# Refining a nanobody against a MORN repeat-containing protein

The starting design was a nanobody, a single antibody domain with three binding loops (CDR1, CDR2 and CDR3) on a supporting framework. It had no well-defined position on its target, a MORN repeat-containing protein. The structures and binding effects described here, however plausible, were computed and not measured.

Target sequence: MNHYDPHANYDVNYQGRKVGELRKGRYFEGTWEVGYMDGEVFHYNGKPRGKREHLTLTRDDPPGEWTQFELVLQEAEQA

Starting nanobody: EVQLVESGGGVVQPGGSLRLSCVASRIILSKHSVAWYRQTPGNQRDWLATITSKGILYYADSVKGRFTVSRDNAKNTVYLQMNSLRPEDTALYYCRDVILAYWGQGTLVTVSS

Here is the predicted structure of the unmutated complex.
Amino acid sequence: MNHYDPHANYDVNYQGRKVGELRKGRYFEGTWEVGYMDGEVFHYNGKPRGKREHLTLTRDDPPGEWTQFELVLQEAEQA
Amino acid sequence: EVQLVESGGGVVQPGGSLRLSCVASRIILSKHSVAWYRQTPGNQRDWLATITSKGILYYADSVKGRFTVSRDNAKNTVYLQMNSLRPEDTALYYCRDVILAYWGQGTLVTVSS
């Protein structure tokens, strides 16, 4: 059973489209670090604007649009 | 490929006005929710305003009554009209599609006397 691992790297996907990366709990959109995971609380742009349930991330920033994303474990690069 | 480009920043005196533009390529902005943010040095980006894909407007309390978001579908452009500007509004201003993770260089607004 794959659970959320705070030491792992994940793609953050919307309906199969990658929109960001969660790298060891730090969230990036492109090259910009714009959030982080604190347990199940997702901080985005300096505020607690979301939650994580297993590998599902729900974000309410900007307010008024609740959006769900999937966390997909990044595979190690083959050597 | 998809690009959102902010413009219209500049230097203004307190009490002045500026209109920022967010122009998109390769997406139709009227089918997207678009939000404005700003960032000051040493701080995270603050959400300011959203125009949803359905045209509903939301504003942060700090700018409500002073800032207005609008959209011109013919120009594929979203605007941020900023009135009654204060020195604390000095920041780098960004627009983005709510879903797409794209942050450009932003447009700088400086409010100083």
């Amino acid at each position: 059973m794959n659970h959320y691992d705070p030491h792992a790297n994940y793609d953050v996907n919307y309906q199969g489209r990658k929109v960001g990366e969660l790298r060891k709990g730090r969230y990036f959109e492109g090259t910009w670090e714009v959030g982080y995971m604190d347990g199940e609380v997702f901080h985005y742009n300096g505020k607690p604007r979301g939650k994580r349930e297993h590998l599902t991330l729900t974000r309410d920033d900007p307010p008024g649009e609740w959006t769900q994303f999937e966390l997909v474990l990044q595979e190690a690069e083959q050597a | 490929e998809v690009q959102l480009v902010e413009s219209g920043g500049g230097v203004v005196q307190p009490g002045g006005s500026l209109r920022l533009s967010c122009v998109a390529s390769r997406i139709i902005l009227s089918k997207h929710s678009v939000a404005w943010y700003r960032q000051t040095p040493g701080n995270q980006r603050d959400w300011l305003a959203t125009i949803t894909s359905k045209g509903i407007l939301y504003y942060a309390d700090s700018v409500k009554g002073r800032f207005t978001v609008s959209r011109d579908n013919a120009k594929n452009t979203v605007y941020l009209q900023m009135n009654s500007l204060r020195p604390e509004d000095t920041a780098l201003y960004y627009c983005r599609d709510v879903i797409l993770a794209y942050w450009g260089q932003g447009t700088l607004v400086t409010v100083s006397s």

Residues are numbered sequentially along each chain, not by an antibody convention. Every mutation was made in the nanobody, and each mutant was compared with the baseline, the best design up to that point.

## 1. Position 52

The first mutant changed threonine 52 to leucine in CDR2, where no contacts could be assigned. Predicted binding was about the same, and the mutation was dropped. With the larger, nonpolar side chain, the nanobody still had no clear placement.

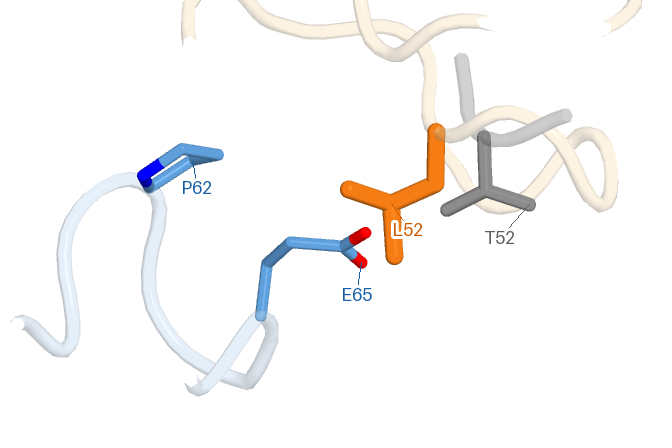
Threonine 52 to leucine, with the old side chain gray, the new one orange, and target Pro62 and Glu65 blue. In every panel, a dashed line is a polar contact in that particular model; the text goes by what most predictions agree on, which may be fewer bonds.

## 2. Positions 50, 58 and 99

Threonine 50 to leucine and tyrosine 58 to methionine in CDR2 accompanied isoleucine 99 to methionine in CDR3, again with no known contacts. The combination was computed to be unfavorable. Neither design docked convincingly, so the cause remained unknown.

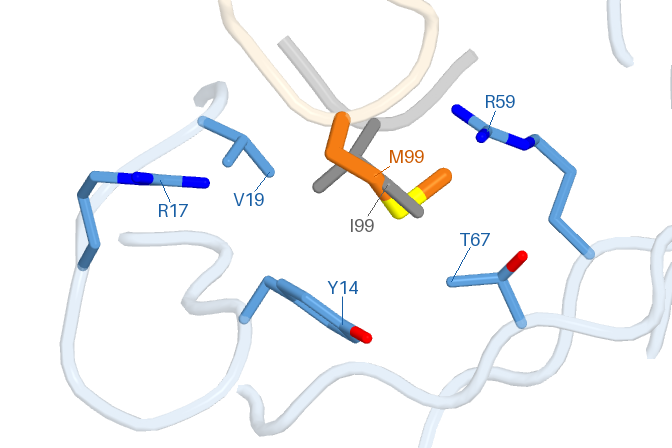
Isoleucine 99 to methionine, with target Tyr14, Arg59 and Thr67.

## 3. Positions 50, 96 and 98

The unplaced starting design next received threonine 50 to phenylalanine and, in CDR3, arginine 96 to asparagine and valine 98 to glutamate. There was no appreciable predicted gain or loss. Despite the shift in charge, the orientation stayed uncertain.

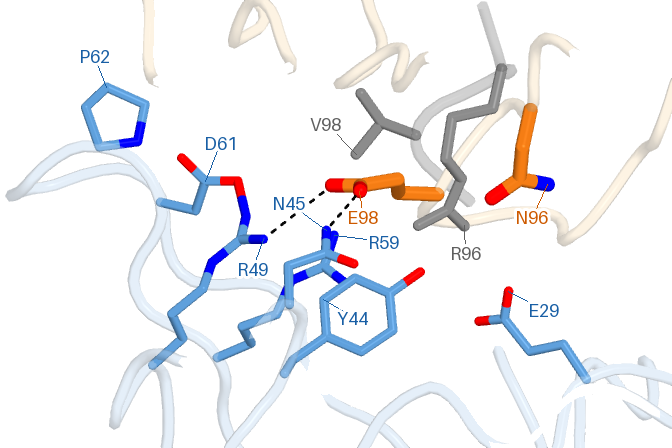
Valine 98 to glutamate and arginine 96 to asparagine, with target Arg59, Asp61 and Pro62.

## 4. Positions 96, 98 and 99

This mutant combined arginine 96 to glutamine, valine 98 to isoleucine and isoleucine 99 to leucine, all at sites without established partners. Predicted binding hardly changed. No reliable arrangement emerged, and the starting design remained the baseline.

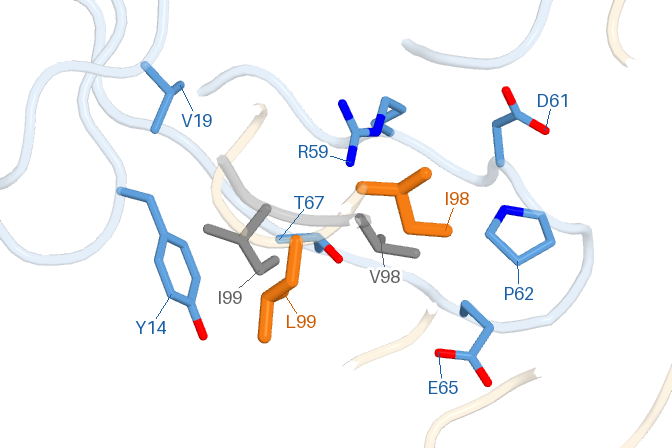
Isoleucine 99 to leucine and valine 98 to isoleucine, with target Tyr14, Arg59 and Pro62.

## 5. Positions 52 and 99

Threonine 52 to asparagine was paired with isoleucine 99 to glutamate; neither old residue had an identifiable contact. The modelled interface improved, and this mutant became the baseline.

The nanobody now had a defined position. Its Asn52 packed against and hydrogen-bonded to Glu65 in a target loop, while its Glu99 lay against Tyr14 on a target strand. Polar side chains may have suited these sites, but neither mutation was tested alone.

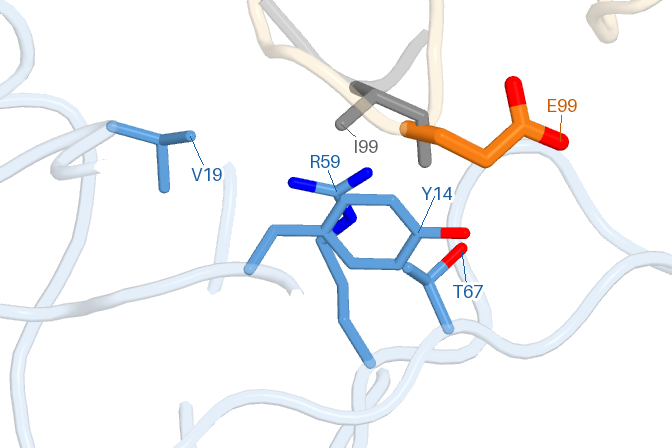
Isoleucine 99 to glutamate, with target Tyr14, Arg59 and Thr67.

## 6. Position 58

Tyrosine 58 to lysine replaced a residue that rested on target Glu65 and hydrogen-bonded to it. The change was computed to be roughly neutral and was not kept. Lys58 formed a salt bridge with that glutamate, and nanobody Arg96 formed one with target Asp61, but Asn52 in CDR2 lost its hydrogen bond. These effects may have cancelled.

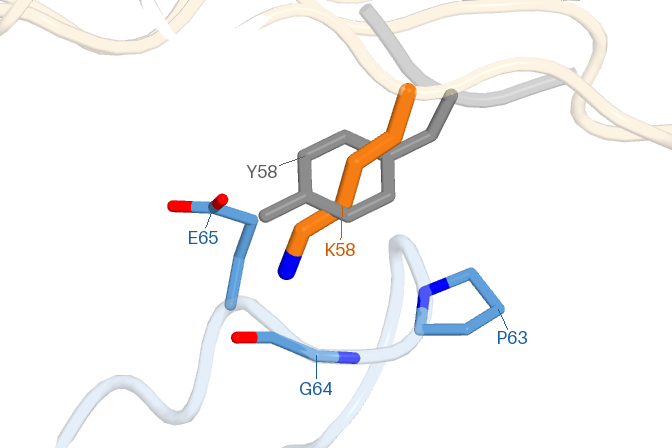
Tyrosine 58 to lysine, with target Pro63, Gly64 and Glu65.

## 7. Positions 50 and 98

Threonine 50 to valine came with valine 98 to glutamate. Thr50 had only grazed target Pro62, whereas Val98 packed against it and made a backbone hydrogen bond to target Arg59. The predicted loss was large, and the nanobody no longer had a reliable placement. A charge beside the nonpolar proline ring may have been costly, although Val50 could also have contributed.

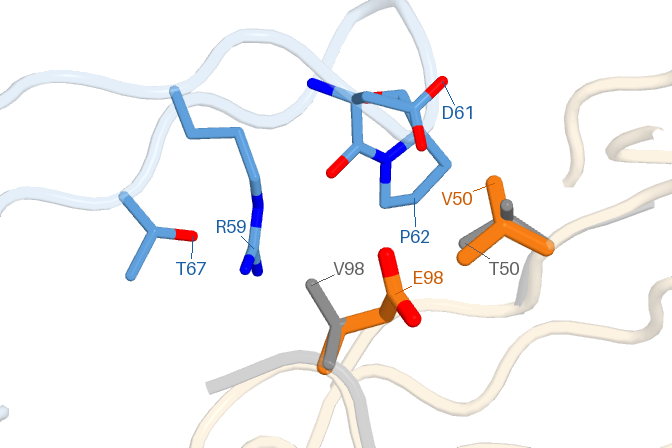
Valine 98 to glutamate and threonine 50 to valine, superimposed on the baseline's pose, with target Arg59, Asp61 and Pro62.

## 8. Positions 100 and 102

In CDR3, leucine 100 to isoleucine joined tyrosine 102 to histidine. The leucine had packed against target Arg17, and the tyrosine had hydrogen-bonded to it. Predicted binding stayed level, so the baseline stood.

Ile100 found no lasting partner, and His102 only brushed target Glu29 and Gly30. Nanobody Tyr58 let go of target Glu65, while nanobody Val98 gained packing against target Tyr14 and Phe69, suggesting a shifted fit of similar quality.

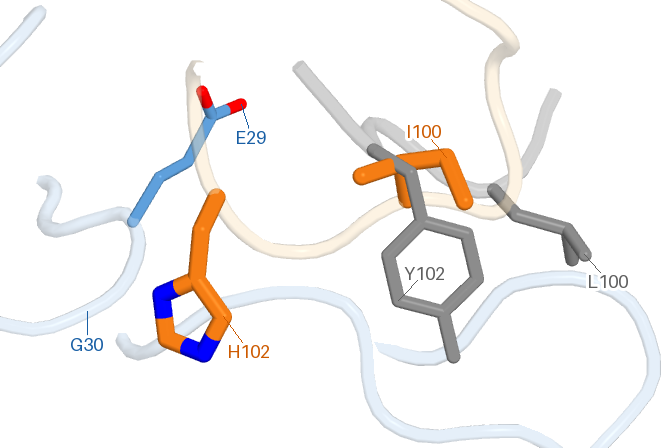
Leucine 100 to isoleucine and tyrosine 102 to histidine, with the baseline superimposed on the new pose beside target Glu29 and Gly30.

## 9. Positions 98, 99 and 101

The mutations were valine 98 to glutamine, glutamate 99 to methionine and alanine 101 to phenylalanine. On the target, the valine had touched Arg59 and Pro62, the glutamate Tyr14, and the alanine Val19 and Glu29. The modelled interface deteriorated, leaving no dependable contacts. Extra bulk may have kept CDR3 from seating, but no single mutation could be blamed.

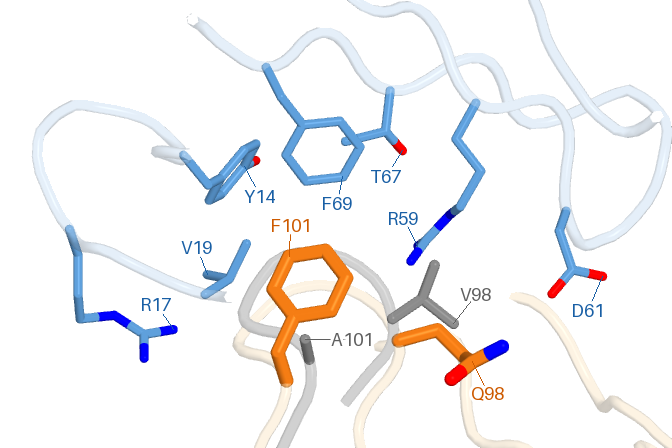
Alanine 101 to phenylalanine and valine 98 to glutamine, with target Tyr14, Val19 and Arg59.

## 10. Position 52

Asparagine 52 to glycine removed a side chain that hydrogen-bonded to target Glu65. The mutant was predicted to bind about as tightly and was not adopted. Gly52 scarcely reached the glutamate, while nanobody Arg96 gained contacts with target Tyr44 and the backbone of target Asp61. The asparagine's bond therefore appeared dispensable, or at least replaceable.

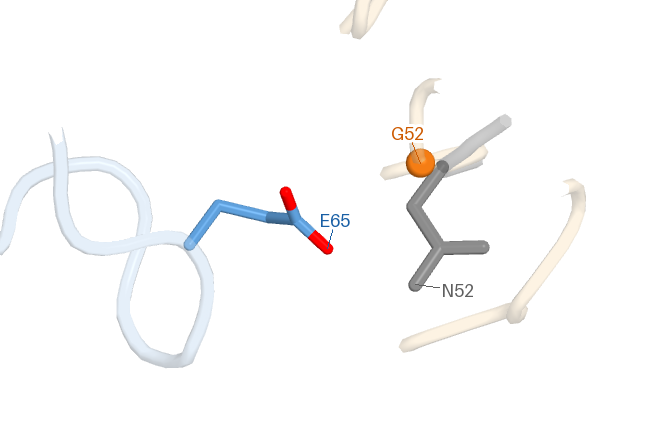
Asparagine 52 to glycine, with target Glu65.

## 11. Positions 100 and 101

Leucine 100 to phenylalanine was combined with alanine 101 to asparagine. The leucine had lain against target Arg17, and the alanine against target Val19 and Glu29. Predicted binding was stronger, and both mutations were carried forward.

Phe100 reached target Tyr14 as well as Arg17, and Asn101 hydrogen-bonded to target Glu29. Elsewhere in the nanobody, Trp103 lost its bond to that glutamate, and Arg96 moved its salt bridge from there to target Asp61. Broader aromatic packing, the new polar partner, or both could explain the result.

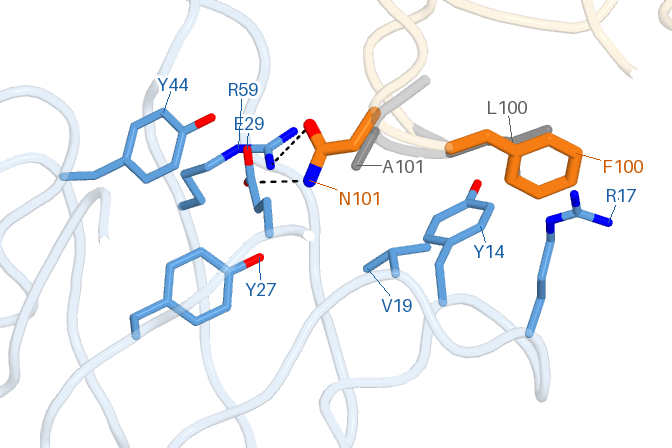
Alanine 101 to asparagine and leucine 100 to phenylalanine, with target Tyr14, Arg17 and Glu29.

## 12. Positions 58 and 98

Next came tyrosine 58 to leucine and valine 98 to asparagine. The tyrosine had hydrogen-bonded to target Glu65, and the valine had contacted target Arg59 and Pro62. This mutant was predicted to bind more weakly.

Leu58 touched target Gly64 and Glu65 without a hydrogen bond, while Asn98 retained the valine's contacts. The missing bond or a polar amide against proline may have outweighed contacts gained elsewhere.

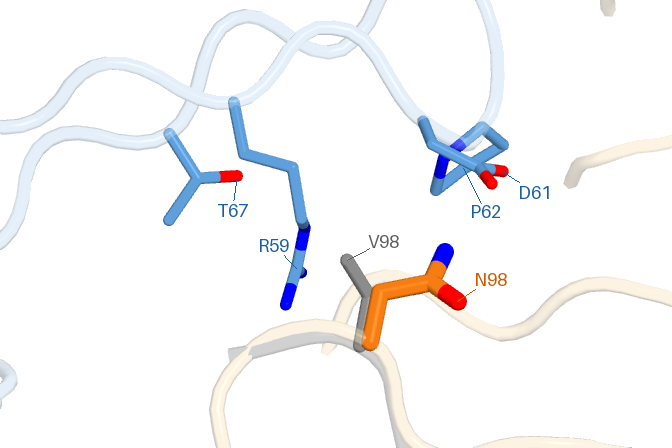
Valine 98 to asparagine, with target Arg59 and Pro62.

## 13. Position 100

Phenylalanine 100 to glutamate put an acid in place of the ring lying against target Tyr14 and Arg17. The result was a predicted loss. Glu100 touched both residues and even formed a salt bridge with the arginine. A charged group must shed water to pair up, and the bridge probably did not repay that cost and the loss of the aromatic surface.

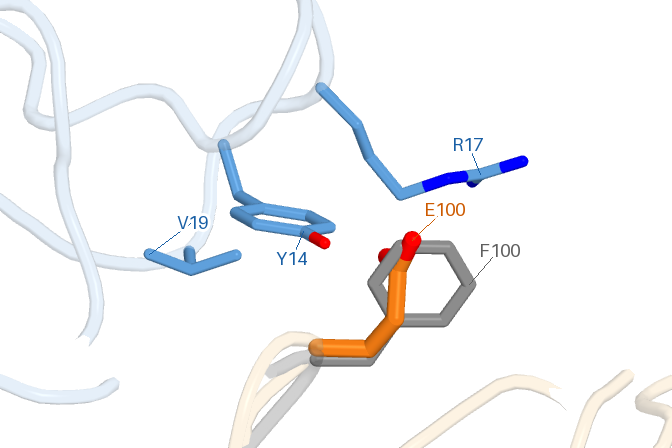
Phenylalanine 100 to glutamate, with target Tyr14, Arg17 and Val19.

## 14. Positions 98 and 101

Valine 98 to threonine altered the residue beside target Arg59 and Pro62, and asparagine 101 to alanine the one bonded to target Glu29. The pair was computed to be strongly unfavorable, and the docking became uncertain. Reverting to alanine removed a hydrogen-bonding group, but an earlier baseline had docked with Ala101, so the polar threonine may have shared responsibility.

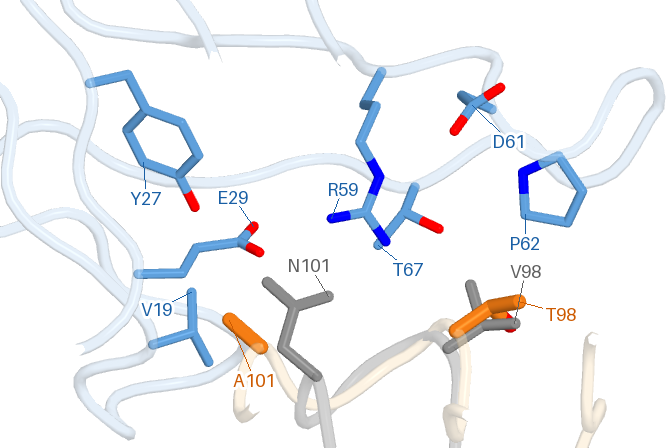
Asparagine 101 to alanine and valine 98 to threonine, with target Glu29, Arg59 and Pro62.

## 15. Positions 32, 58 and 102

This mutant carried histidine 32 to arginine in CDR1, tyrosine 58 to lysine and tyrosine 102 to arginine. The histidine had no stable contact, while the tyrosines had hydrogen-bonded to target Glu65 and Arg17, respectively. Together they produced a predicted gain and entered the baseline.

Lys58 formed a salt bridge with target Glu65 and a hydrogen bond to the backbone of target Gly64. Arg32 stayed unengaged, and Arg102 sat near the like charge of target Arg17. Nanobody Asn101 gained a bond to the backbone of target Val19, while Asn52 in CDR2 lost its contacts. Added positive charge may have suited the acidic target, but the cause was unclear: Lys58 alone had been neutral in mutant 6.

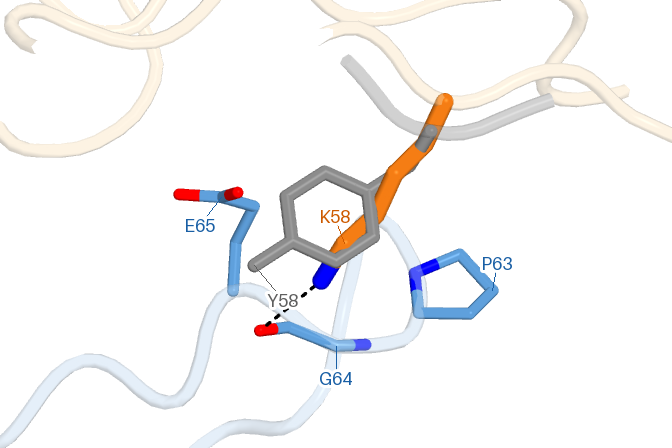
Tyrosine 58 to lysine, with target Gly64 and Glu65.

## 16. Position 101

Asparagine 101 to lysine changed a residue that now hydrogen-bonded to the target's Tyr27, Glu29, Arg59 and Val19 backbone. Predicted binding was far weaker, and no trustworthy placement remained. An amide both donates and accepts hydrogen bonds, whereas the longer lysine side chain only donates. It probably fitted this network poorly and brought positive charge close to target Arg59.

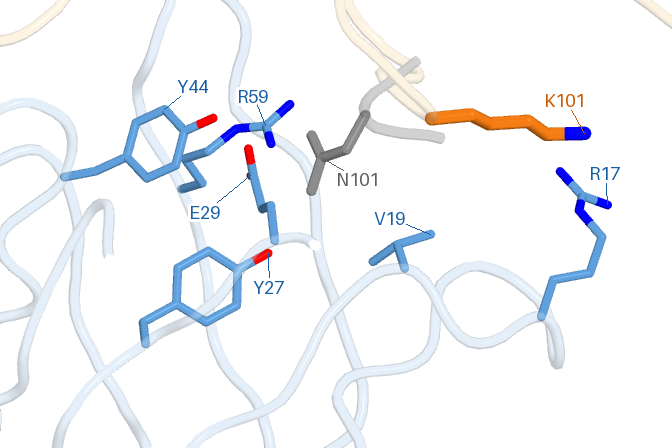
Asparagine 101 to lysine, with target Val19, Tyr27, Glu29 and Arg59.

## 17. Position 33

In CDR1, serine 33 to asparagine replaced a hydrogen-bond partner of target Glu65. The mutation was computed to be favorable and was kept. Asn33 itself made only glancing contact with that glutamate, but nanobody Asn52 regained its bond to it, and nanobody Glu99 no longer sat near its negative charge. The benefit was thus probably indirect.

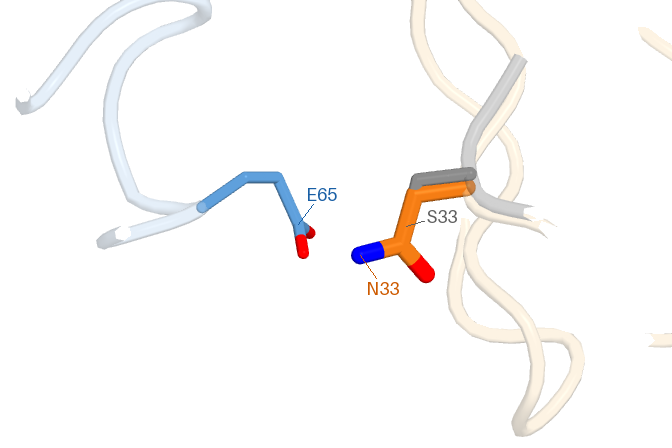
Serine 33 to asparagine, with target Glu65.

## 18. Position 52

Asparagine 52 to tyrosine exchanged the amide bonded to target Glu65 for an aromatic ring. The modelled interface deteriorated sharply. Tyr52 lay against the glutamate, but nanobody Thr50 lost its packing there, and nanobody Lys58 lost its bonds to target Gly64 and Glu65. Since glycine had been tolerated earlier, crowding was a likelier cause than the missing amide.

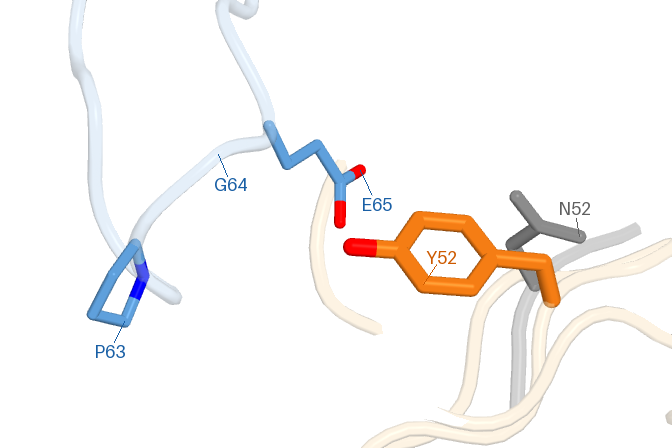
Asparagine 52 to tyrosine, with target Pro63, Gly64 and Glu65.

## 19. Position 99

Glutamate 99 to aspartate shortened a side chain resting against target Tyr14 and Thr67. The mutant was predicted to bind more weakly. Asp99 added hydrogen bonds to both residues, yet nanobody Asn101 lost its bonds to target Tyr27 and Arg59. The shorter reach may have tugged CDR3 away from a better arrangement.

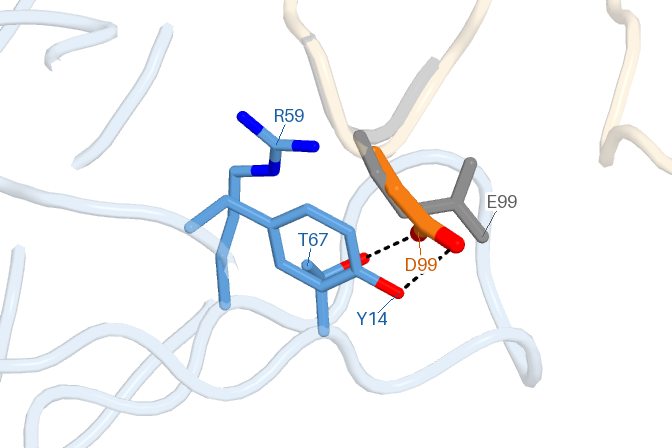
Glutamate 99 to aspartate, with target Tyr14, Arg59 and Thr67.

## What the predictions favor

The best design was mutant 17, which accumulated the mutations of mutants 5, 11, 15 and 17: Arg32, Asn33, Asn52, Lys58, Glu99, Phe100, Asn101 and Arg102. Its predicted binding was far stronger than the starting design's, although its interface was modelled with only moderate confidence.

Final nanobody: EVQLVESGGGVVQPGGSLRLSCVASRIILSKRNVAWYRQTPGNQRDWLATINSKGILKYADSVKGRFTVSRDNAKNTVYLQMNSLRPEDTALYYCRDVEFNRWGQGTLVTVSS

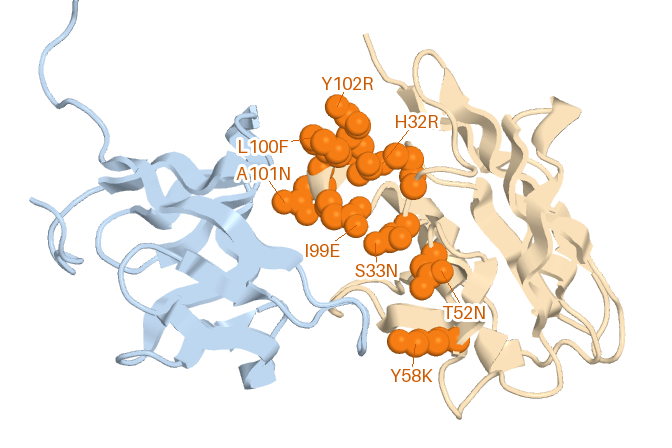
The final complex, with the target pale blue, the nanobody pale orange, and side chains that differ from the start as orange spheres.

Against the target's strands, the predictions favor a CDR3 with an aromatic ring at 100 for target Tyr14 and Arg17, and a compact amide at 101 for the polar groups around target Glu29. They prefer glutamate to aspartate at 99. At 98, valine appears to suit target Pro62, though its replacements were never tested alone.

Around target Glu65, they favor a polar CDR2 with a small residue at 52 and a hydrogen-bond donor, lysine or tyrosine, at 58. Unchanged nanobody residues completed the modelled interface: Arg96 and Tyr37 engaged target Asp61, Trp47 covered target Pro62 and Pro63, and Gln44 and Arg45 met target Asn45.

The predictions argue against tyrosine at 52, glutamate at 100, lysine at 101 and, more tentatively, polar residues at 98. They also caution against adding a hydrogen bond or salt bridge at the expense of aromatic packing or a neighbor's contacts.